# Designing a nanobody against an AsnC family regulator from Rhodobacter

The target, an AsnC family transcriptional regulator from Rhodobacter, has a single tryptophan in the sequence modelled here, and it lies within the site this nanobody addresses. Around it are acidic side chains, a few tyrosines and the chain's first methionine.

Target sequence: MRCVFVQFRCQPGKTYAVADAIYDREVVSELYSTSGDFDLMAKVYVPEEEDVGHWLNQNLFDIEGISRTLTTMTFKAF

Structures and outcomes alike are computed: they are plausible predictions from a structural model, and no experiment has checked them.

Starting nanobody: QVQLQESGGGLVQAGGSLRLSCAASGIISRFDILAWYRQTPGKQRERIAIILPNRLAYYVDSVKGRFTISRDDAKNTMYLQMNSLIPEDTAVYYCNLLDTRGFDDKEFWGRGTQVTVSS

Co-folded model of the target and the binder:
């Protein structure tokens, strides 16, 4: 499994609905509300067999109310 | 602390089927990723199947179409249905649980169960 972090910017008034939908997908281990340019941050595990971008599009990014995302790939945990 | 225990291994003829079970001593949660590995002598453990909390499953090519991983979180159990077995499937099979919460992932292993496929 590859660990990636995904930040979500949500449409105005949609953050809680988007968070509930993300949580219900059952592919996210941790989900936080954040300050700054993004509203939510998720810890996501992607199978090594999959293209990360394609997998995220199929499993998370189809959720209504997301305006933009930022995916951060990880290489090593210290 | 989670302890895992495999069952259902044994000797089977080529072309036969087995179902492996893995019981967890604790709760399998919606944040746990479950997997089956196998190991032949002198080789590294190979992850052959993985199942996510939403029940999406992924397989290595050598078992696709023959093996099916499943999970029953209400019973704290996962399964591996093994069909169309071939002698190359002979190995020790291990269940694995990855607890993905927190900053450090916790991984738990079963003791293993032997599967032997005779020709």
């Amino acid at each position: 499994m590859r660990c990636v972090f995904v930040q979500f910017r949500c449409q105005p008034g949609k953050t809680y609905a988007v968070a509930d939908a993300i949580y219900d997908r059952e592919v996210v281990s941790e989900l936080y509300s954040t300050s700054g340019d993004f509203d939510l941050m998720a810890k996501v595990y992607v199978p090594e067999e999959e293209d990360v971008g394609h997998w995220l599009n199929q499993n998370l990014f189809d959720i209504e109310g997301i305006s933009r995302t930022l995916t951060t790939m990880t290489f090593k945990a210290f | 602390q989670v302890q895992l225990q495999e069952s259902g291994g044994g000797l089977v003829q080529a072309g036969g089927s087995l179902r492996l079970s893995c019981a967890a001593s604790g709760i399998i949660s919606r944040f746990d990723i479950l997997a089956w590995y196998r190991q032949t002598p002198g080789k590294q453990r190979e992850r052959i199947a993985i199942i996510l909390p939403n029940r999406l499953a992924y397989y290595v090519d050598s078992v696709k179409g023959r093996f099916t991983i499943s999970r029953d979180d209400a019973k704290n159990t996962m399964y591996l249905q093994m069909n169309s077995l071939i002698p190359e499937d002979t190995a020790v099979y291990y269940c694995n649980l990855l607890d993905t919460r927190g900053f450090d992932d916790k991984e738990f292993w079963g003791r293993g169960t032997q599967v032997t496929v005779s020709s």

## The site at the start

The tryptophan is Trp55. In the starting model, the binder's Tyr58 hydrogen-bonds to it and rests on the target's Pro47 and Glu50. Nearby, the binder's framework Arg47 forms salt bridges with the target's Glu48 and Glu49.

The binder's first loop brings Arg30 to Tyr23 and Glu26, Phe31 to Tyr23 and Ser29, and Ile33 to Met1 and Tyr45. In the second loop, Ile50 covers Met1 and Asn54 reaches Arg25 and Glu26. In the third, Thr100, Gly102 and Asp105 line up along Ser29, Glu30, Lys43 and Tyr45.

Every mutation below is in the binder. Each trial starts from the template, meaning the best design so far.

## First and second loops at Glu26

Problem (trial 1): Arg30 forms a salt bridge with the target's Glu26, and Asn54 sits against the same residue. What happens with R30P and N54T together?

Solution: A predicted loss, so the template stays. The model finds no dependable placement for either new side chain. Proline carries no charge to offer Glu26, which may account for part of the loss, but the pair cannot be separated.

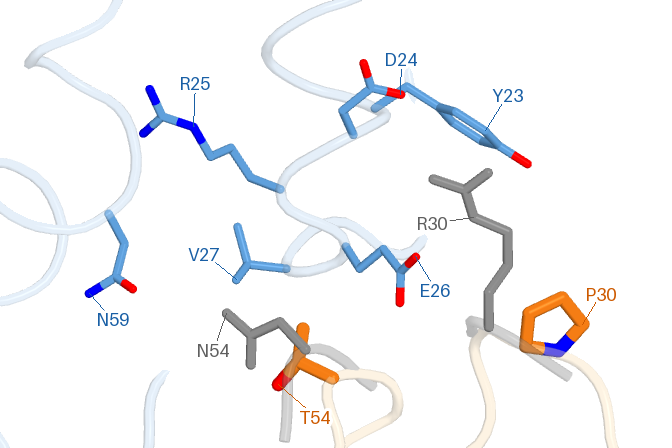
Close-up of R30P and N54T near the target's Tyr23, Arg25 and Glu26, with old side chains gray, new ones orange and target residues blue. The close-ups each come from a single predicted structure, whose polar contacts are dashed; the discussion ignores those that don't recur across predictions.

## Third loop at Lys43 and Tyr45

Problem (trial 2): Asp105 makes a salt bridge with the target's Lys43 and also contacts Tyr45. Can a greasy side chain stand in, as in D105I?

Solution: The modelled interface holds about level, and the template is kept. Ile105 gives up the salt bridge and hydrogen bond but still rests on Tyr45. Nonpolar contact there probably offsets the lost charge pairing.

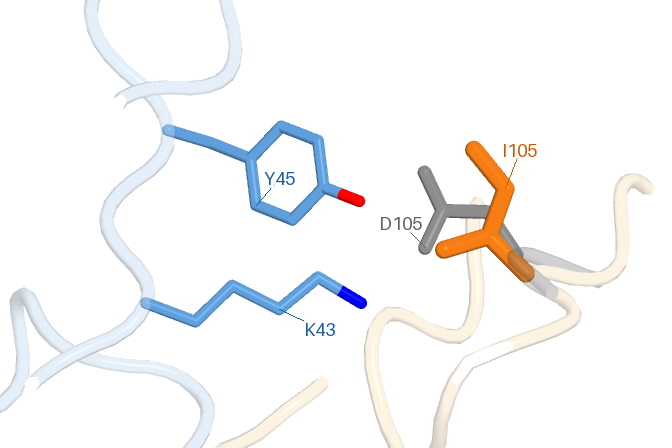
Close-up of D105I beside the target's Lys43 and Tyr45.

Problem (trial 3): Thr100 lies against Tyr45, while its backbone hydrogen-bonds to Ser29 and Lys43. How does T100F fare?

Solution: The modelled interface deteriorates, and the mutation is dropped. None of threonine's contacts can be traced with confidence for Phe100. The much larger aromatic ring may not suit the space threonine occupies.

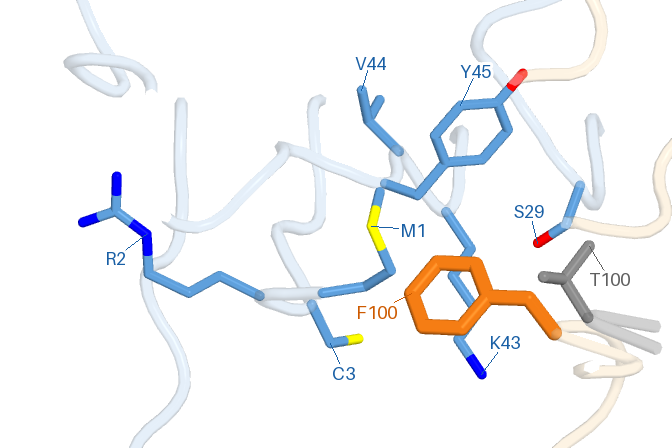
Close-up of T100F near the target's Ser29, Lys43 and Tyr45.

Problem (trial 4): Asp104 has no steady contact with the target. What if D104G is combined with D105I?

Solution: A predicted gain, and both mutations enter the template. Gly104 merely grazes Lys43 and Tyr45, Ile105 rests on Tyr45, and the neighbouring Phe103 now packs against the target's Phe78. Arg30 and Asn54 each lose a hydrogen bond to the target's backbone. Since D105I alone changed little, D104G seems to matter in this pairing, perhaps by removing a charge that had no partner.

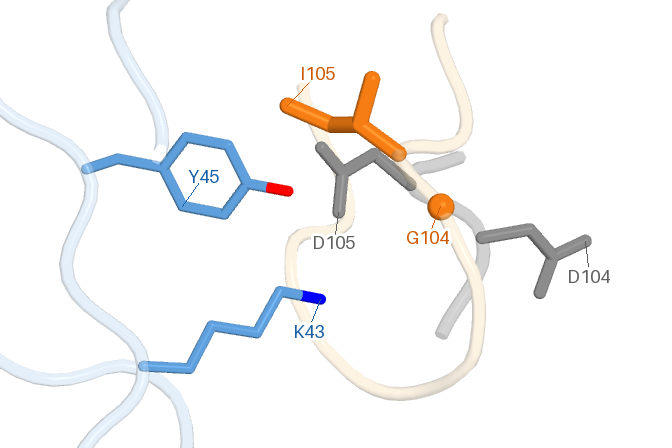
Close-up of D104G and D105I beside the target's Lys43 and Tyr45.

## Glu26 again

Problem (trial 5): In the new template, Asn54 pairs backbone to backbone with Glu26 and also touches Val27. Is there a place for an aromatic ring, N54Y?

Solution: A large predicted loss; the template is unchanged. Asparagine's contacts are not reliably reproduced. Tyrosine is far bulkier, and crowding is a reasonable guess.

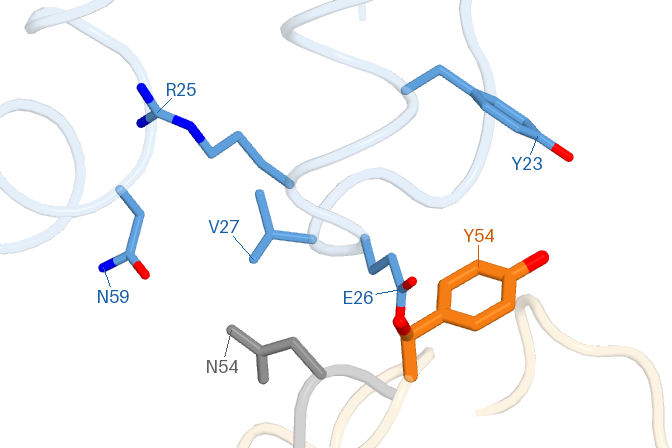
Close-up of N54Y near the target's Arg25, Glu26 and Val27.

Problem (trial 6): Arg30 still bridges to Glu26 and contacts Tyr23. What does reversing its charge do, with R30E?

Solution: The modelled interface deteriorates sharply, so Arg30 stays. This mutation stands alone, which makes it informative: a negative side chain facing the target's negative Glu26 should be repelled, not held.

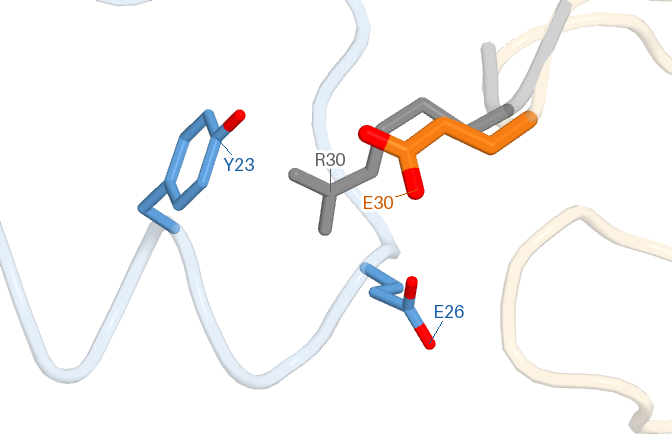
Close-up of R30E, laid onto the earlier design's pose, near the target's Tyr23 and Glu26.

Problem (trial 7): Three positions change at once: R30V, L98V and G102H. Leu98 only grazes Met1, whereas Gly102 hydrogen-bonds through its backbone to Glu30 and Lys43. Can the interface absorb all three?

Solution: It is a large loss by prediction, and none is carried forward. No new contact is modelled with confidence. Valine cannot replace arginine's charge, which probably contributes, though the shares of the three remain unknown.

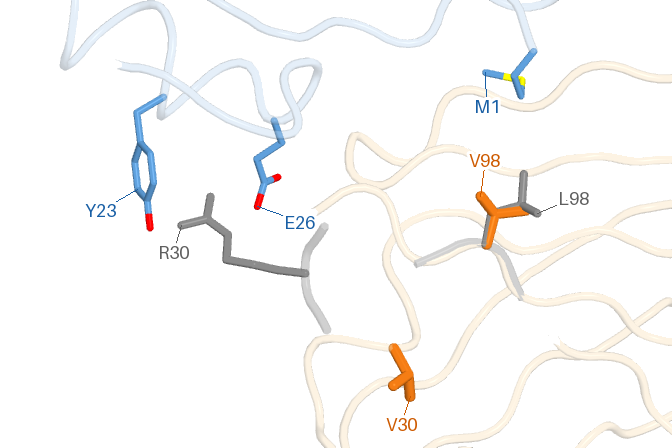
Close-up of R30V and L98V, laid onto the earlier design's pose, near the target's Met1, Tyr23 and Glu26.

## Thr100 and its neighbours

Problem (trial 8): Is a compact, nonpolar residue acceptable at position 100, as in T100P?

Solution: A predicted loss, leaving the template as it was. Pro100 keeps the backbone hydrogen bond to Lys43 and the contact with Tyr45, and even adds Ser29. The binder's Arg101, however, loses its hydrogen bond to Ser29's backbone. These modest changes do not fully explain the result.

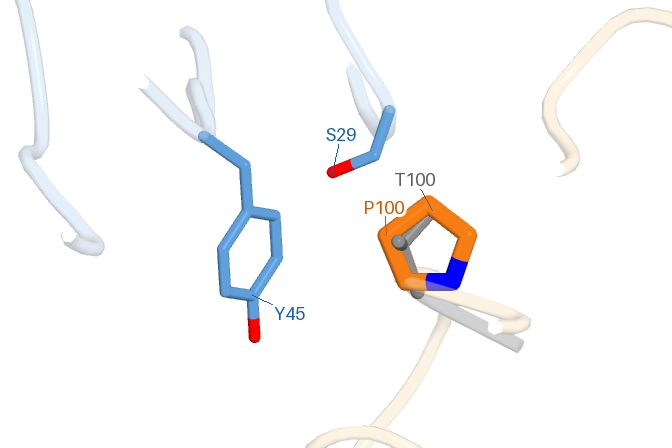
Close-up of T100P beside the target's Ser29 and Tyr45.

Problem (trial 9): Phe31 covers the target's Tyr23 and Ser29. What follows from F31L with T100Y?

Solution: The modelled interface deteriorates by a wide margin, and both are discarded. Neither residue settles into a trustworthy position. Tyrosine brings back the bulk of the earlier phenylalanine at 100, a possible factor, but F31L may share the blame.

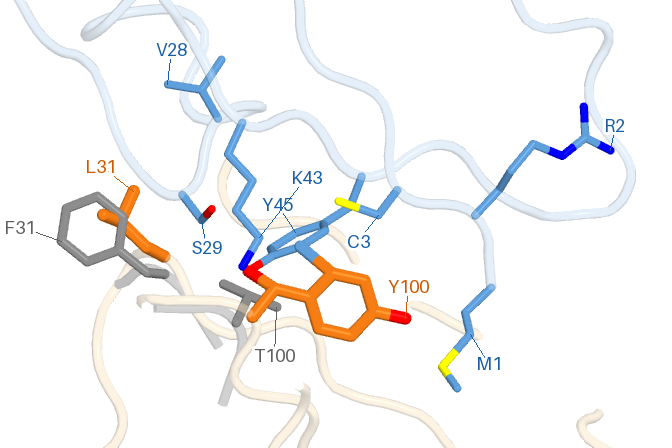
Close-up of F31L and T100Y near the target's Ser29, Lys43 and Tyr45.

Problem (trial 10): Gly102 holds Glu30 and Lys43 through its backbone, and Phe103 packs on Phe78. Do G102T and F103I preserve that?

Solution: They bring a large predicted loss, so the template remains. Isoleucine is nonpolar but lacks phenylalanine's ring, and threonine adds a side chain where there was none. Either could hurt; the trial cannot say which.

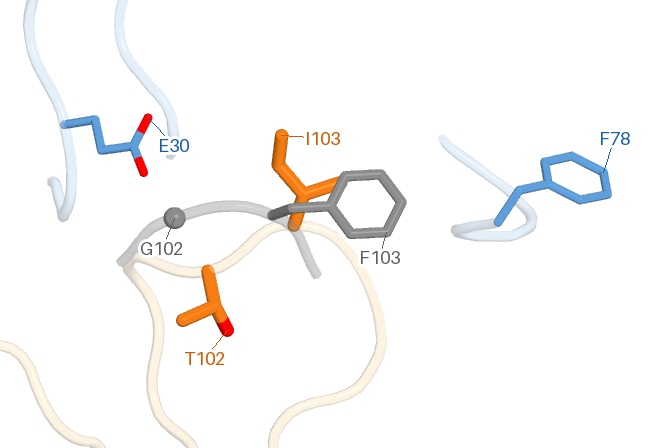
Close-up of G102T and F103I near the target's Glu30 and Phe78.

Problem (trial 11): Now P53I, Y58N and T100R are made together. Pro53 only brushes Glu26, while Tyr58 serves Pro47, Glu50 and Trp55. What becomes of the site?

Solution: The prediction is a heavy loss, and all three are rejected. The earlier contacts cannot be placed with confidence. Asparagine lacks the aromatic ring that tyrosine offers Trp55, one likely cost among possibly several.

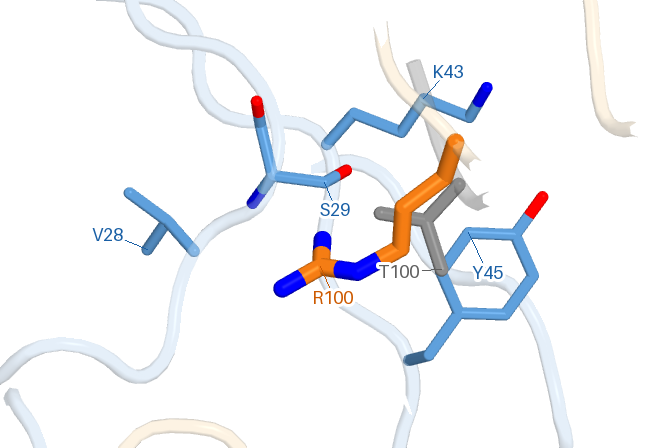
Close-up of T100R, laid onto the earlier design's pose, near the target's Ser29, Lys43 and Tyr45.

Problem (trial 12): Leu52 lies close to Met1, Pro47 and Trp55 without gripping any of them. What do L52F and T100N do together?

Solution: Another large loss in the model; the template does not move. Neither side chain has a clear placement, and the contacts do not reveal which mutation is responsible.

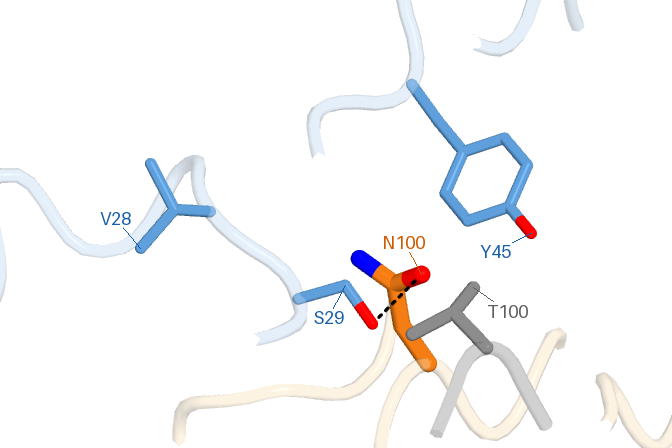
Close-up of T100N near the target's Val28, Ser29 and Tyr45.

Problem (trial 13): What does T100N do by itself?

Solution: The modelled interface again deteriorates greatly, and Thr100 is retained. T100N is therefore enough to cause a large loss, while L52F remains unjudged. Asparagine is polar and close to threonine in size, so neither property explains the result.

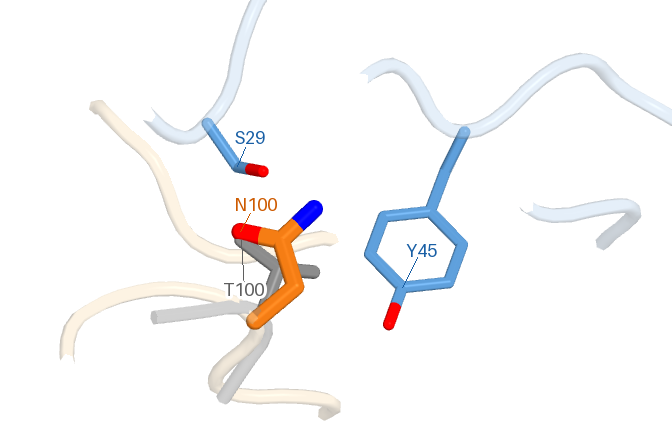
Close-up of T100N, laid onto the earlier design's pose, beside the target's Ser29 and Tyr45.

## The greasy patch at Met1

Problem (trial 14): Ile33 and Ile50 both pack on the target's Met1, and Leu56 skims Asn59. Will other nonpolar residues serve, as in I33M, I50V and L56F?

Solution: A large predicted loss, with nothing carried forward. All three replacements are still nonpolar, so greasiness alone appears insufficient. Size may matter, but the contacts do not single out a culprit.

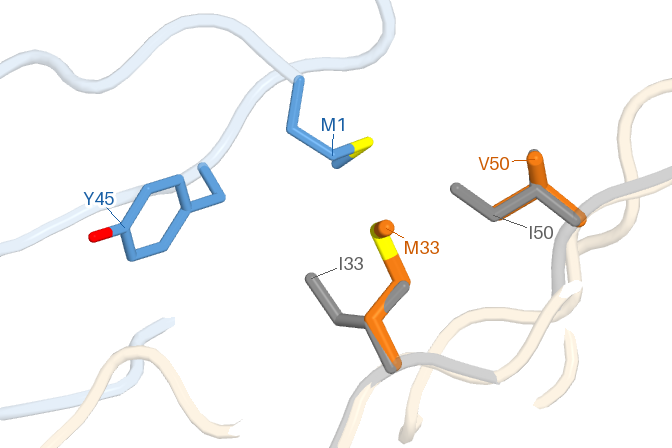
Close-up of I33M and I50V, laid onto the earlier design's pose, near the target's Met1 and Tyr45.

## Across the three loops

Problem (trial 15): Tyr58 attends to Trp55, and Arg101 hydrogen-bonds to Ser29's backbone. What is the effect of Y58S plus R101F?

Solution: The model predicts a loss, and the template stands. Serine is too small to cover what tyrosine covered, and phenylalanine cannot make arginine's hydrogen bond. The two effects are not separable here.

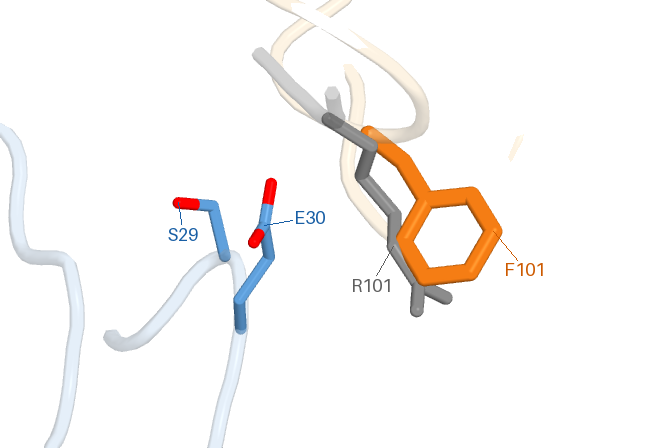
Close-up of R101F, laid onto the earlier design's pose, near the target's Ser29 and Glu30.

Problem (trial 16): How do R30D, F31M and F103Q behave as a set?

Solution: They give a large predicted loss and are set aside. Aspartate puts a negative charge near Glu26, in keeping with the result for R30E. The other two replace aromatic rings, and their contributions stay hidden.

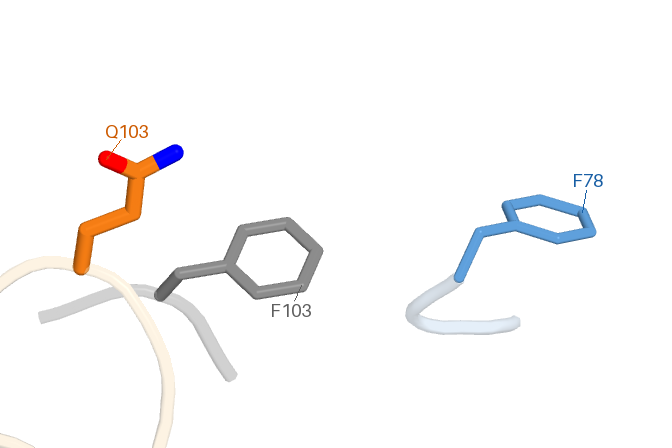
Close-up of F103Q, laid onto the earlier design's pose, beside the target's Phe78.

Problem (trial 17): Leu34 has no steady target contact, and Leu98 barely meets Met1. What results from L34M, N54S and L98M?

Solution: The modelled interface improves, and all three join the template. Ser54 keeps the backbone pairing with Glu26 but leaves Val27; Met98 still meets Met1 only lightly. Ile105 gains contact with Met1, while Arg101 loses its bond to Ser29. Serine's small size may suit position 54, but credit cannot be divided.

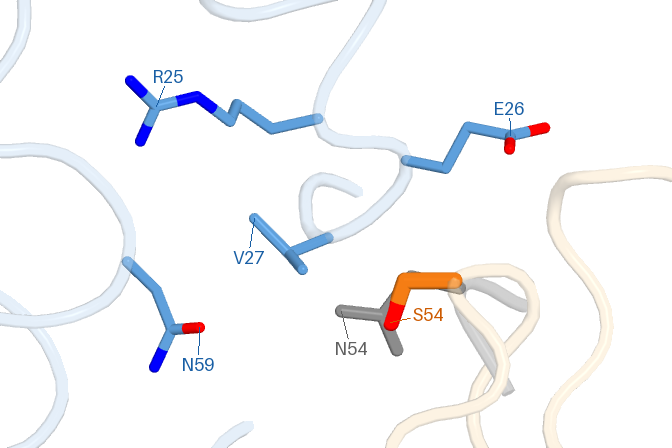
Close-up of N54S near the target's Arg25, Glu26 and Val27.

## Position 52 beside Trp55

Problem (trial 18): Leu52 still makes only faint contact with Met1 and Trp55. What does L52Y change?

Solution: A large predicted gain, and Tyr52 enters the template. It packs on the target's Val27 and Trp55, and its side chain hydrogen-bonds to Tyr45's backbone. The binder's Tyr58 now packs on Trp55 too. A ring with a polar hydroxyl probably suits this spot better than leucine, which has neither.

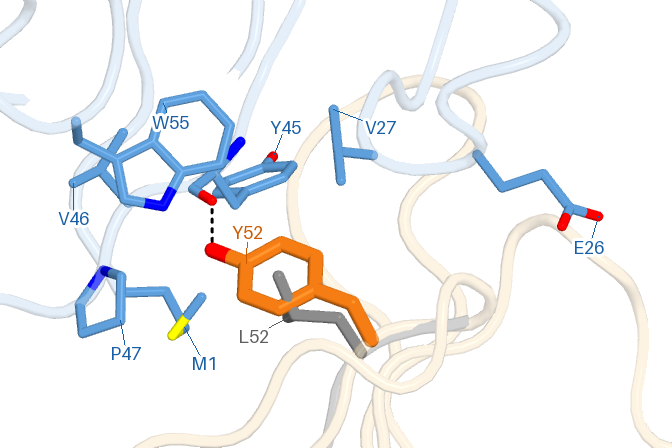
Close-up of L52Y near the target's Val27, Tyr45 and Trp55.

## The best design

The design carrying L34M, L52Y, N54S, L98M, D104G and D105I is the best overall, with a large predicted gain over the start.

Final nanobody: QVQLQESGGGLVQAGGSLRLSCAASGIISRFDIMAWYRQTPGKQRERIAIIYPSRLAYYVDSVKGRFTISRDDAKNTMYLQMNSLIPEDTAVYYCNLMDTRGFGIKEFWGRGTQVTVSS

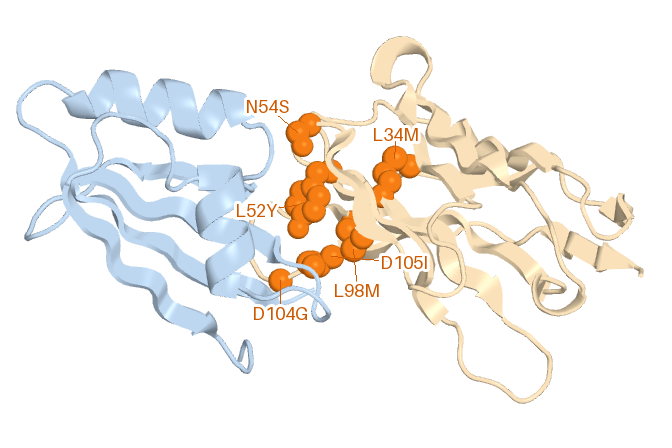
The whole final complex, with the target pale blue, the binder pale orange and the side chains that differ from the start shown as orange spheres.

## What this target wants from a binder

The predictions favor a positive side chain at position 30, facing Glu26. Every replacement lacked that charge and lost, and R30E did so alone. Arg47, never varied, plays a similar part with Glu48 and Glu49.

Around Trp55, they favor tyrosine at 52 and 58. The case for Tyr52 is direct; that for Tyr58 rests on losses shared with other mutations. Position 54 seems to prefer something small and polar, and tyrosine is best avoided there.

Thr100 is worth keeping: phenylalanine, proline and asparagine each lost on their own, for reasons only partly clear. Gly102, Phe31 and Phe103 also look worth preserving, though they were changed only in company.

Near Met1 and Tyr45, nonpolar residues fit at 33, 50 and 105, but swapping one for another is not automatically safe. At 104, glycine is favored alongside Ile105.